# Mutating a helical minibinder against a ferritin family protein

The target, a bacterial ferritin family protein: MAIKELDFKSIEDVFKYAIMVENRGYEFYTNAAERMTNETAKMFFNEFAEEEREHKRILAELYKSWRREGNWNESLLKEERTPGFDIHDPIIGQAIRKGLASSSFDTTAVDIAIVLEKEASAFYKEAATKVEDAELKKILNWLSTWEDDHYRYMVELNDSLREDYWHDNGFWPF

The starting 65-residue minibinder: NLEELIEIFEDMVEKEEELFDLRIEILADDEYSDSEIDEKIAEVDEELSELYKEYMEQVEEVLAQ

The site is a largely helical surface where nonpolar patches lie among charged side chains. From binder helix 1, F20 rests against target K16, I19, M20 and N23, while E16 and D21 form salt bridges with target R24 and K16. From binder helix 2, Y52 lies on target R24 and E27, E60 pairs with target R35, and M56, V59 and L63 gather around target F105.

All structures and binding effects described here are predicted, not measured. Each variant is built on the best design so far, the incumbent, and compared with it.

## V59N and E60G

Carrying V59N and E60G, the variant is predicted to be a weaker binder than the incumbent. Binder V59 and E60 both lie against target F105, and E60 also pairs with target R35. Neither replacement keeps a steady contact, and the pose shifts. Asparagine is a poor partner for an aromatic ring, while glycine removes the charge and tends to loosen a helix, so either could be responsible.

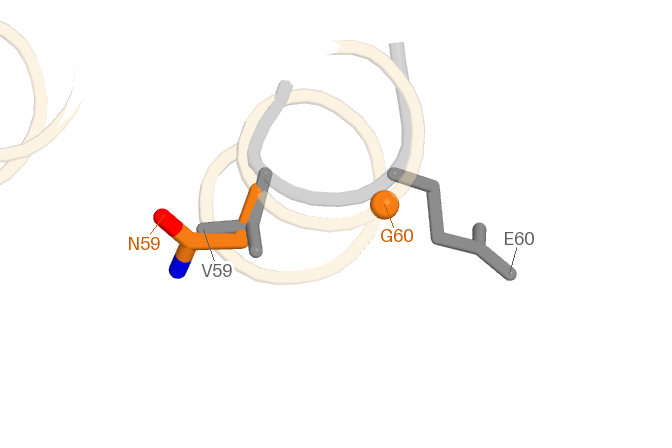
V59N and E60G, with the old binder laid onto the new pose, old side chains gray and new ones orange; no target residue, blue in other close-ups, is near enough to draw. These views use one predicted model apiece and draw its polar contacts as dashes; the discussion ignores those that don't recur across predictions.

## K53D

The predicted outcome of K53D for engagement of the target is a loss. In helix 2, binder K53 makes a backbone hydrogen bond to target R35, whereas aspartate holds no steady contact. Binder V59 also leaves target F105, and a new salt bridge between binder D34 and target R68 does not compensate. Aspartate favors helices less than lysine does, which may unsettle this segment.

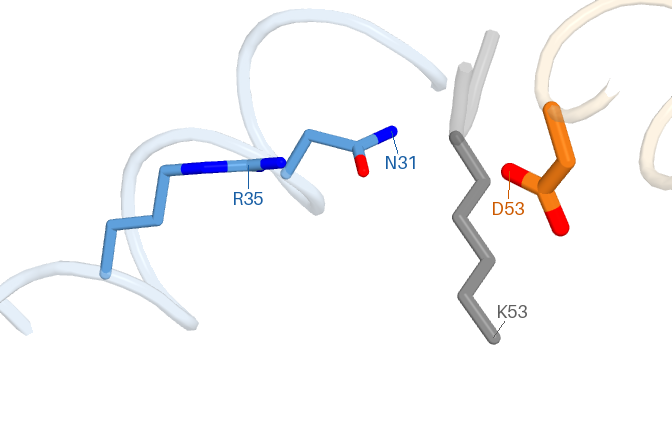
K53D beside target N31 and R35.

## L63Q

With L63Q, the binder is predicted to bind less avidly. Near the end of helix 2, leucine packs against target F105 and T108. Glutamine stays on T108 and hydrogen bonds to it, but gives up F105, and the bond from binder K53 to target R35 disappears. The new polar contact seems a poor exchange for nonpolar packing.

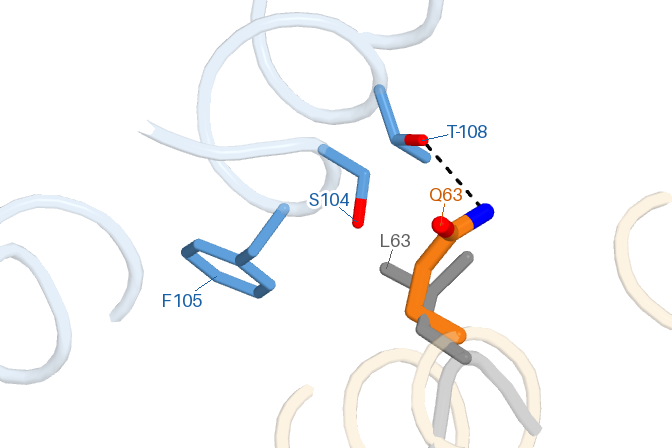
L63Q with target S104, F105 and T108.

## Y52N

For this binder, Y52N is predicted to hinder binding. The helix 2 tyrosine lies across target R24 and E27 and hydrogen bonds to target N23. The shorter asparagine reaches only E27. The pose shifts, and binder E16 loses its packing against target M20 and R24. The broad ring probably helps seat the binder in a way that a small amide cannot.

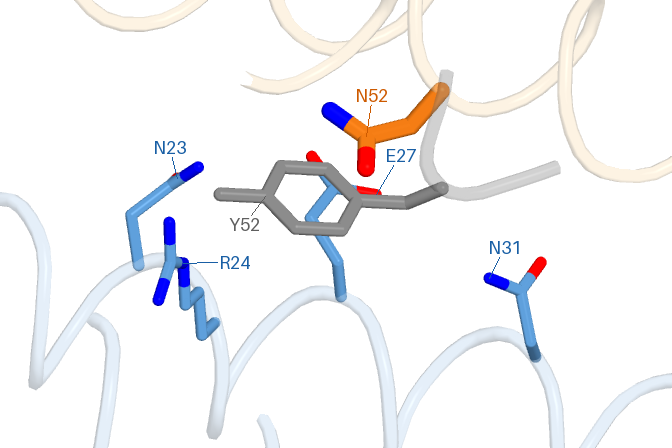
Y52N among target N23, R24, E27 and N31.

## L5A

Modelled binding deteriorates after L5A. This leucine, early in helix 1, only grazes target T108, and alanine has no lasting contact. Yet the pose moves, separating binder Y52 from target N23 and binder V59 from target F105. The effect is probably indirect, perhaps through the way the two binder helices fit together.

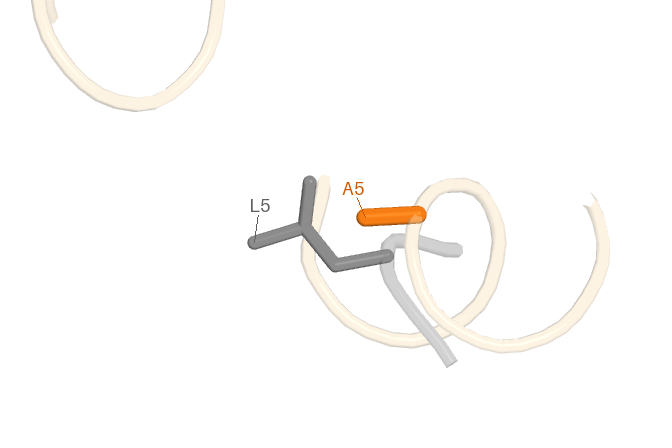
L5A, with the old binder laid onto the new pose and no target residue near enough to draw.

## E57G and L63F

Carrying E57G and L63F, the variant is expected to be a weaker binder than the incumbent. Binder position 57 just brushes target R35 before and after. Phenylalanine at 63 keeps target T108 but misses target F105, which binder V59 also loses. As with glutamine, leucine's fit is not reproduced, although a glycine within helix 2 could also explain the result.

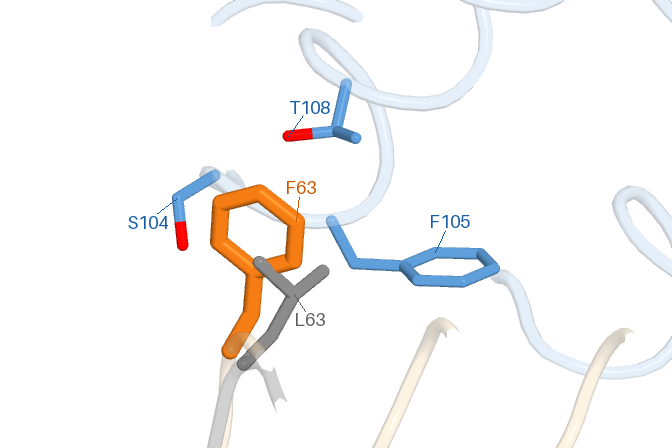
L63F with target S104, F105 and T108.

## V13A

The computed outcome of V13A is an improvement, and this variant becomes the incumbent. Valine and alanine at this helix 1 position both make only marginal contact with target R24, but the pose shifts. Binder E17 gains a salt bridge with target K16, and binder R23 settles against target I19, close to the like charge of target K56. The hydrogen bonds from binder Y52 to target N23 and binder K53 to target R35 are lost, so neither is indispensable.

Local contacts do not explain the gain. Alanine's smaller size and stronger helix preference may allow a better seating.

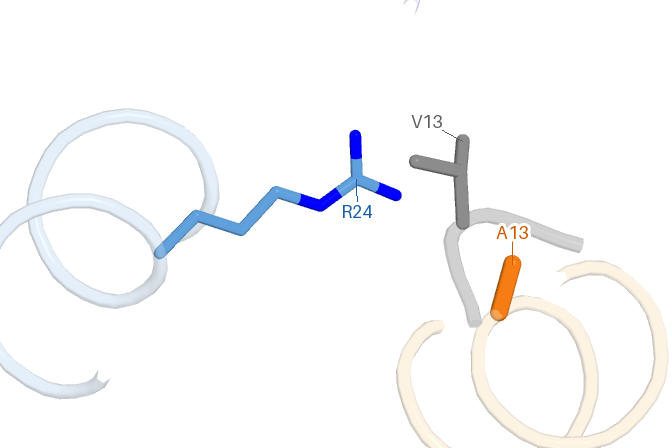
V13A next to target R24.

## A28V and E60Y

With A28V and E60Y, the binder is expected to hold the target less tightly. At the end of helix 1, binder A28 nestles against target Y63 and R67, its backbone hydrogen bonding to R67. Valine meets target E12 instead, and neighboring binder I24 and L27 lose some packing. Tyrosine at 60 hydrogen bonds to the backbone of target N31 and A32 and lies on target R35 and F105, but forfeits the R35 salt bridge. Crowding at 28 and lost charge at 60 are both plausible causes.

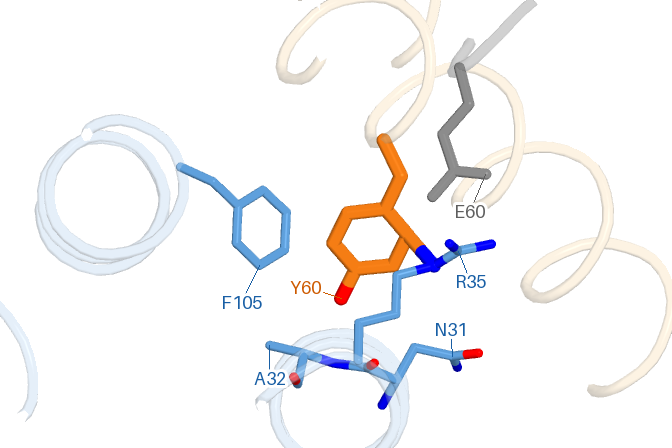
E60Y with target N31, A32, R35 and F105.

## A28E and I37W

Together, A28E and I37W are predicted to hinder binding severely. Glutamate at 28 abandons target Y63 and R67 and only skims target E12, another acid. Tryptophan at 37, in helix 2, loses isoleucine's faint contact with target K64 and R68. Binder R23 and I24 lose packing too, despite gains by binder M56 and L63. A long, charged side chain may fit badly where alanine sat, though the tryptophan could share the blame.

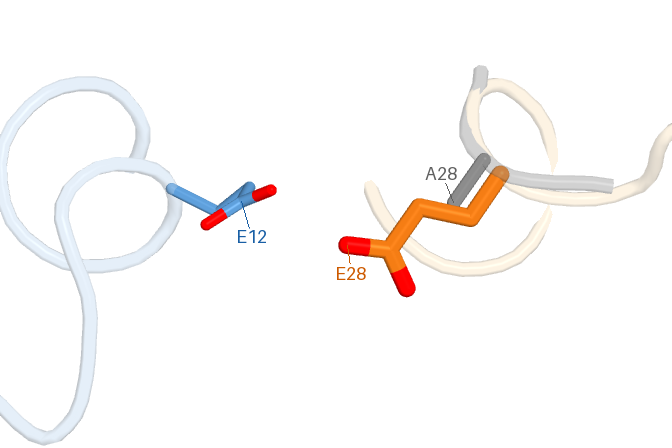
A28E near target E12, with the old binder laid onto the new pose.

## L27K and A28K

Predicted binding deteriorates sharply after L27K and A28K, and the variant cannot be placed on the target with confidence. In the incumbent, binder L27 packs against target A60, Y63 and K64, with binder A28 alongside at target R67. The lysines would bring positive charge to a nonpolar patch bordered by basic residues, a likely mismatch.

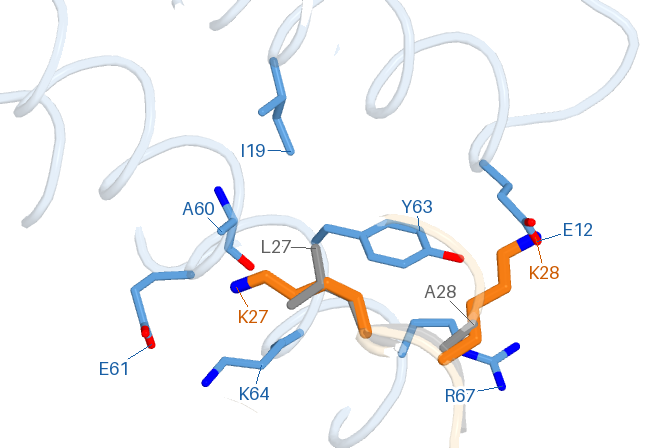
L27K and A28K laid onto the earlier pose, near target A60, Y63, K64 and R67.

## E16W and Y55L

Carrying E16W and Y55L, the variant is predicted to be a far weaker binder, and no reliable pose emerges. Binder E16 lies against target M20 and pairs with target R24, and tryptophan replaces its charge with a bulky ring. Binder Y55 has no steady target contact but might support the fold. The lost salt bridge is the more direct explanation, though it is not tested alone.

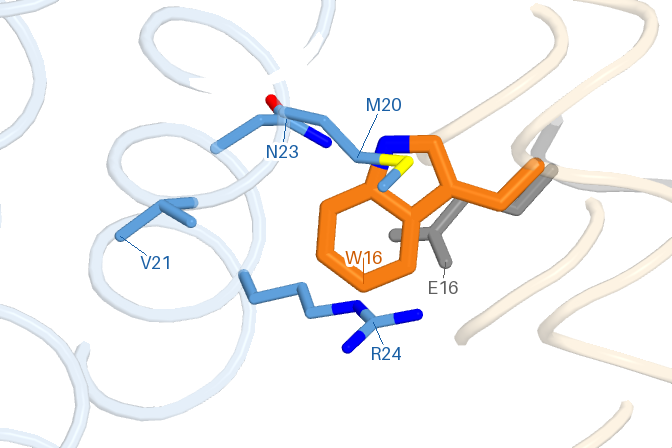
E16W laid onto the earlier pose, with target M20, V21, N23 and R24.

## L27F and E60L

The expected outcome of L27F with E60L is a large loss. Phenylalanine at 27 loses leucine's packing on target A60 and Y63 and scarcely reaches target K64. Leucine at 60 rests on target R35 and F105 but cannot form a salt bridge. The pose shifts, taking binder R23 off target I19. Both replacements are nonpolar, so hydrophobicity alone does not appear to satisfy these positions.

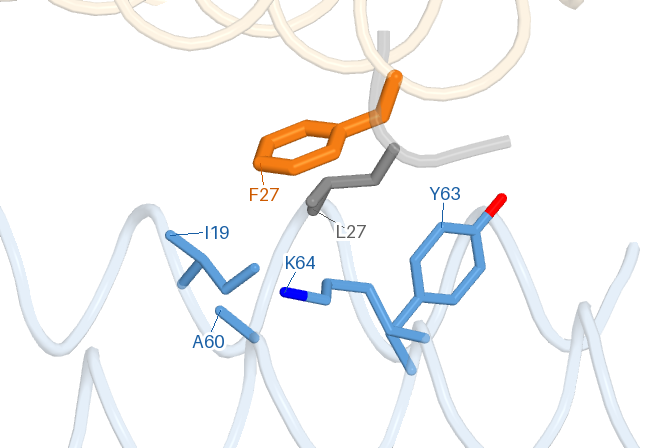
L27F with target I19, A60, Y63 and K64.

## D21P and Y32E

With D21P and Y32E, the binder is predicted to bind far less avidly, and its placement becomes uncertain. Proline removes the salt bridge from binder D21 to target K16 and, lacking a backbone amide hydrogen, probably distorts helix 1. Binder Y32, in the loop, has only a glancing contact with target R68. Proline is the likelier cause, but the effects are not separated.

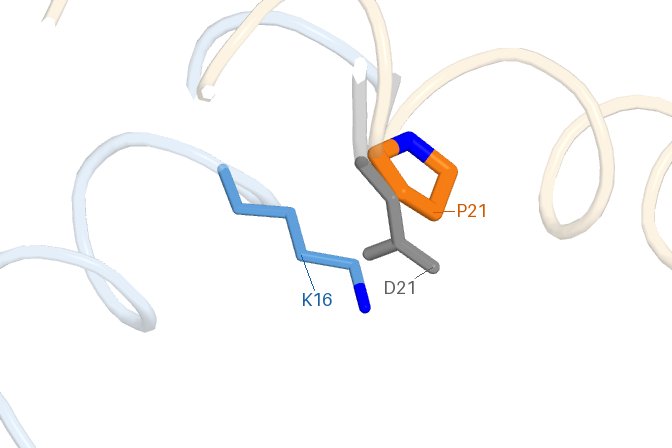
D21P beside target K16.

## M12Y and I24M

M12Y and I24M together are predicted to help binding, and both pass into the incumbent. In helix 1, binder M12 has no steady contact, while tyrosine just reaches target R24. Methionine at 24 keeps isoleucine's partners, target E12, F15, K16 and Y63, and its flexible chain may fit them more comfortably. Binder S49 gains a hydrogen bond to target E27, although other contacts lapse, including a salt bridge from binder D30 to target R67. The contacts do not reveal which mutation matters more.

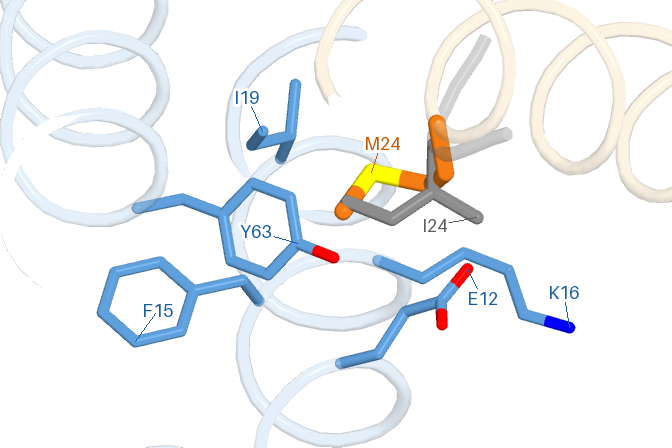
I24M among target E12, F15, K16, I19 and Y63.

## F20L and R23F

Modelled binding improves after F20L and R23F, and both are carried forward. Leucine at 20 keeps target K16 and M20 but releases target I19 and N23. One helical turn along, phenylalanine replaces an arginine that sat near the positive charge of target K56, and packs against target I19, K56 and A60. The backbone of binder Y32 gains a hydrogen bond to target R68, while that of binder A28 loses its bond to target R67.

Exchanging repulsion for packing plausibly explains the gain, and the smaller leucine may leave room for the new ring at I19. Neither mutation is tested alone.

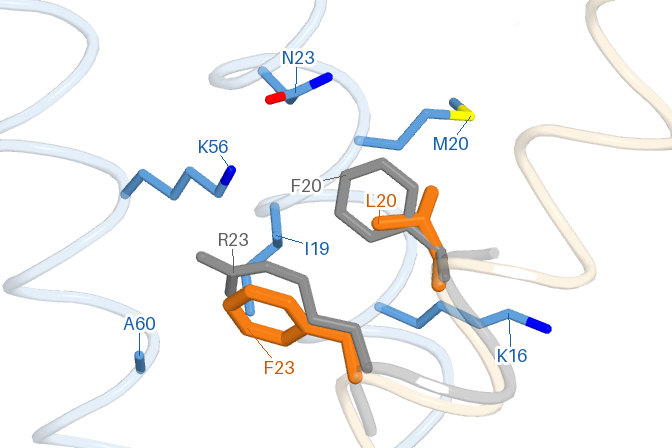
F20L and R23F with target K16, I19, M20, N23, K56 and A60.

## I8V and E17D

Carrying I8V and E17D, the variant is predicted to bind about as well as the incumbent, which stays. Binder position 8 has no steady target contact in either form. Aspartate at 17 preserves the salt bridge with target K16, but loses glutamate's packing there and its hydrogen bond to target Y17. Charge may matter more than reach at this position.

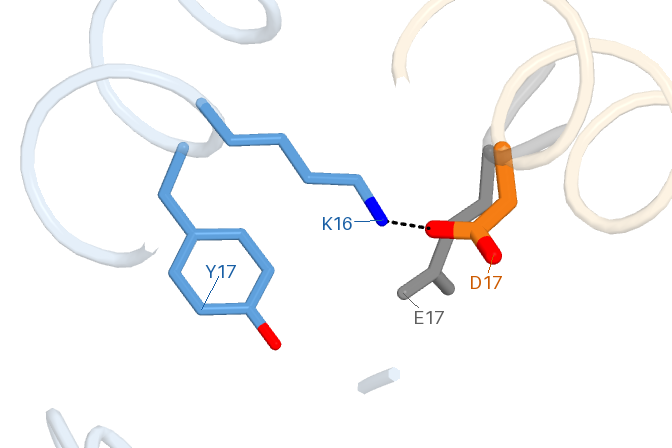
E17D with target K16 and Y17.

## F9Y and S49H

The predicted outcome of F9Y with S49H is essentially no change, and neither is kept. Tyrosine at 9 stays on target M1 and trades packing against target R24 for a hydrogen bond. In helix 2, histidine at 49 hydrogen bonds to target E27, as serine does, and adds packing but loses a backbone bond. These appear to be roughly even exchanges.

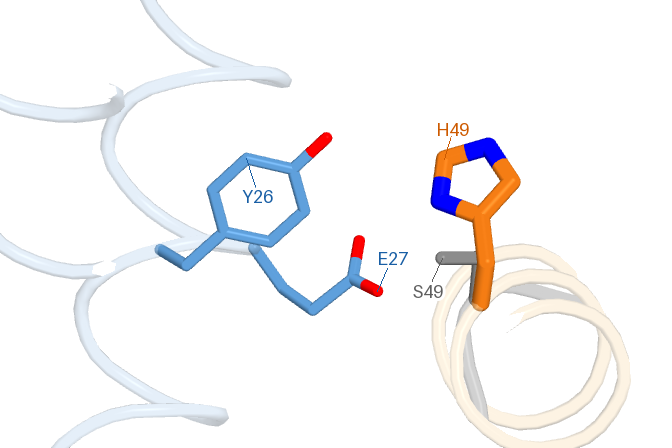
S49H beside target Y26 and E27.

## F9L and E60D

With F9L and E60D, the binder is expected to bind much as before, so the incumbent stands. Leucine at 9 loses contact with target M1 and R24, suggesting that the ring contributes little. Aspartate at 60 retains the salt bridge to target R35. Every variant that removed this charge fared worse, although each also carried a second mutation.

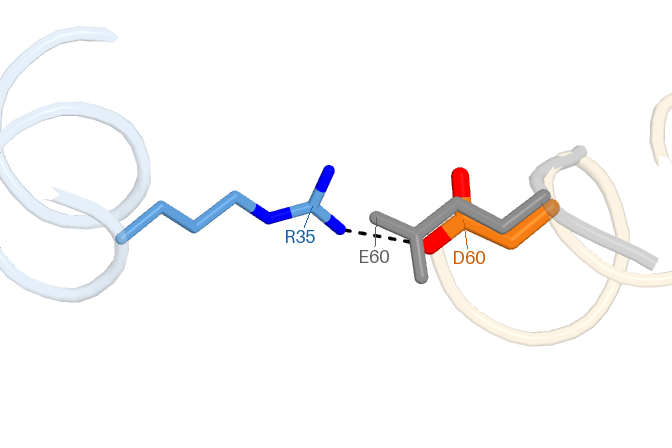
E60D beside target R35.

## The final design

The best design carries M12Y, V13A, F20L, R23F and I24M. It is predicted to bind far better than the starting design, with a confidently modelled interface.

Its sequence: NLEELIEIFEDYAEKEEELLDLFMEILADDEYSDSEIDEKIAEVDEELSELYKEYMEQVEEVLAQ

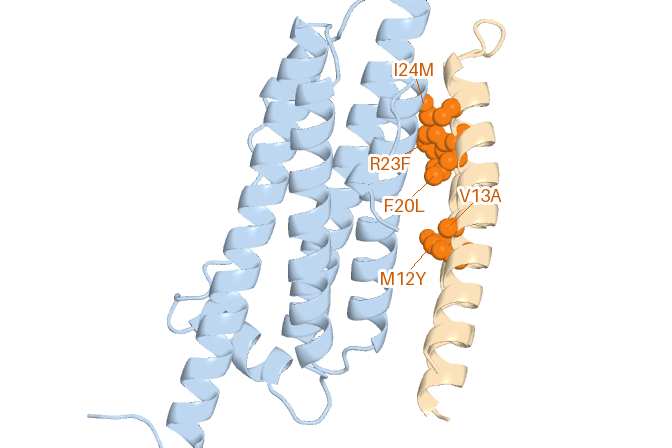
The final complex, with the target pale blue, the binder pale orange and side chains that differ from the start as orange spheres.

## What this target wants from a binder

The predictions favor a nonpolar stripe along binder helix 1: leucine at 20 on target K16 and M20, phenylalanine at 23 on target I19, K56 and A60, methionine at 24 by target F15 and Y63, and leucine at 27 on target A60 and Y63. Small alanines suit positions 13 and 28. On helix 2, tyrosine at 52 provides a broad surface for target E27, F28 and N31, and a hydrogen-bonding side chain at 49 meets target E27.

Around this packing, the models favor acids facing the target's basic residues. Binder E16 pairs with target R24, E17 and D21 with target K16, D34 with target K64 and R68, D45 with target K56, and E60 with target R35. Aspartate appears adequate at 17 and 60, and position 9 is tolerant.

The predictions argue against positive charge at 23, 27 or 28, added bulk at 27 or 28, loss of the acids at 16, 21 or 60, and glycine or proline within the helices, though these lessons come from paired mutations. Single mutations in the starting design also favor keeping L5, K53 and L63. None of these holds a steady contact in the final model, so a position's value cannot always be read from what it touches.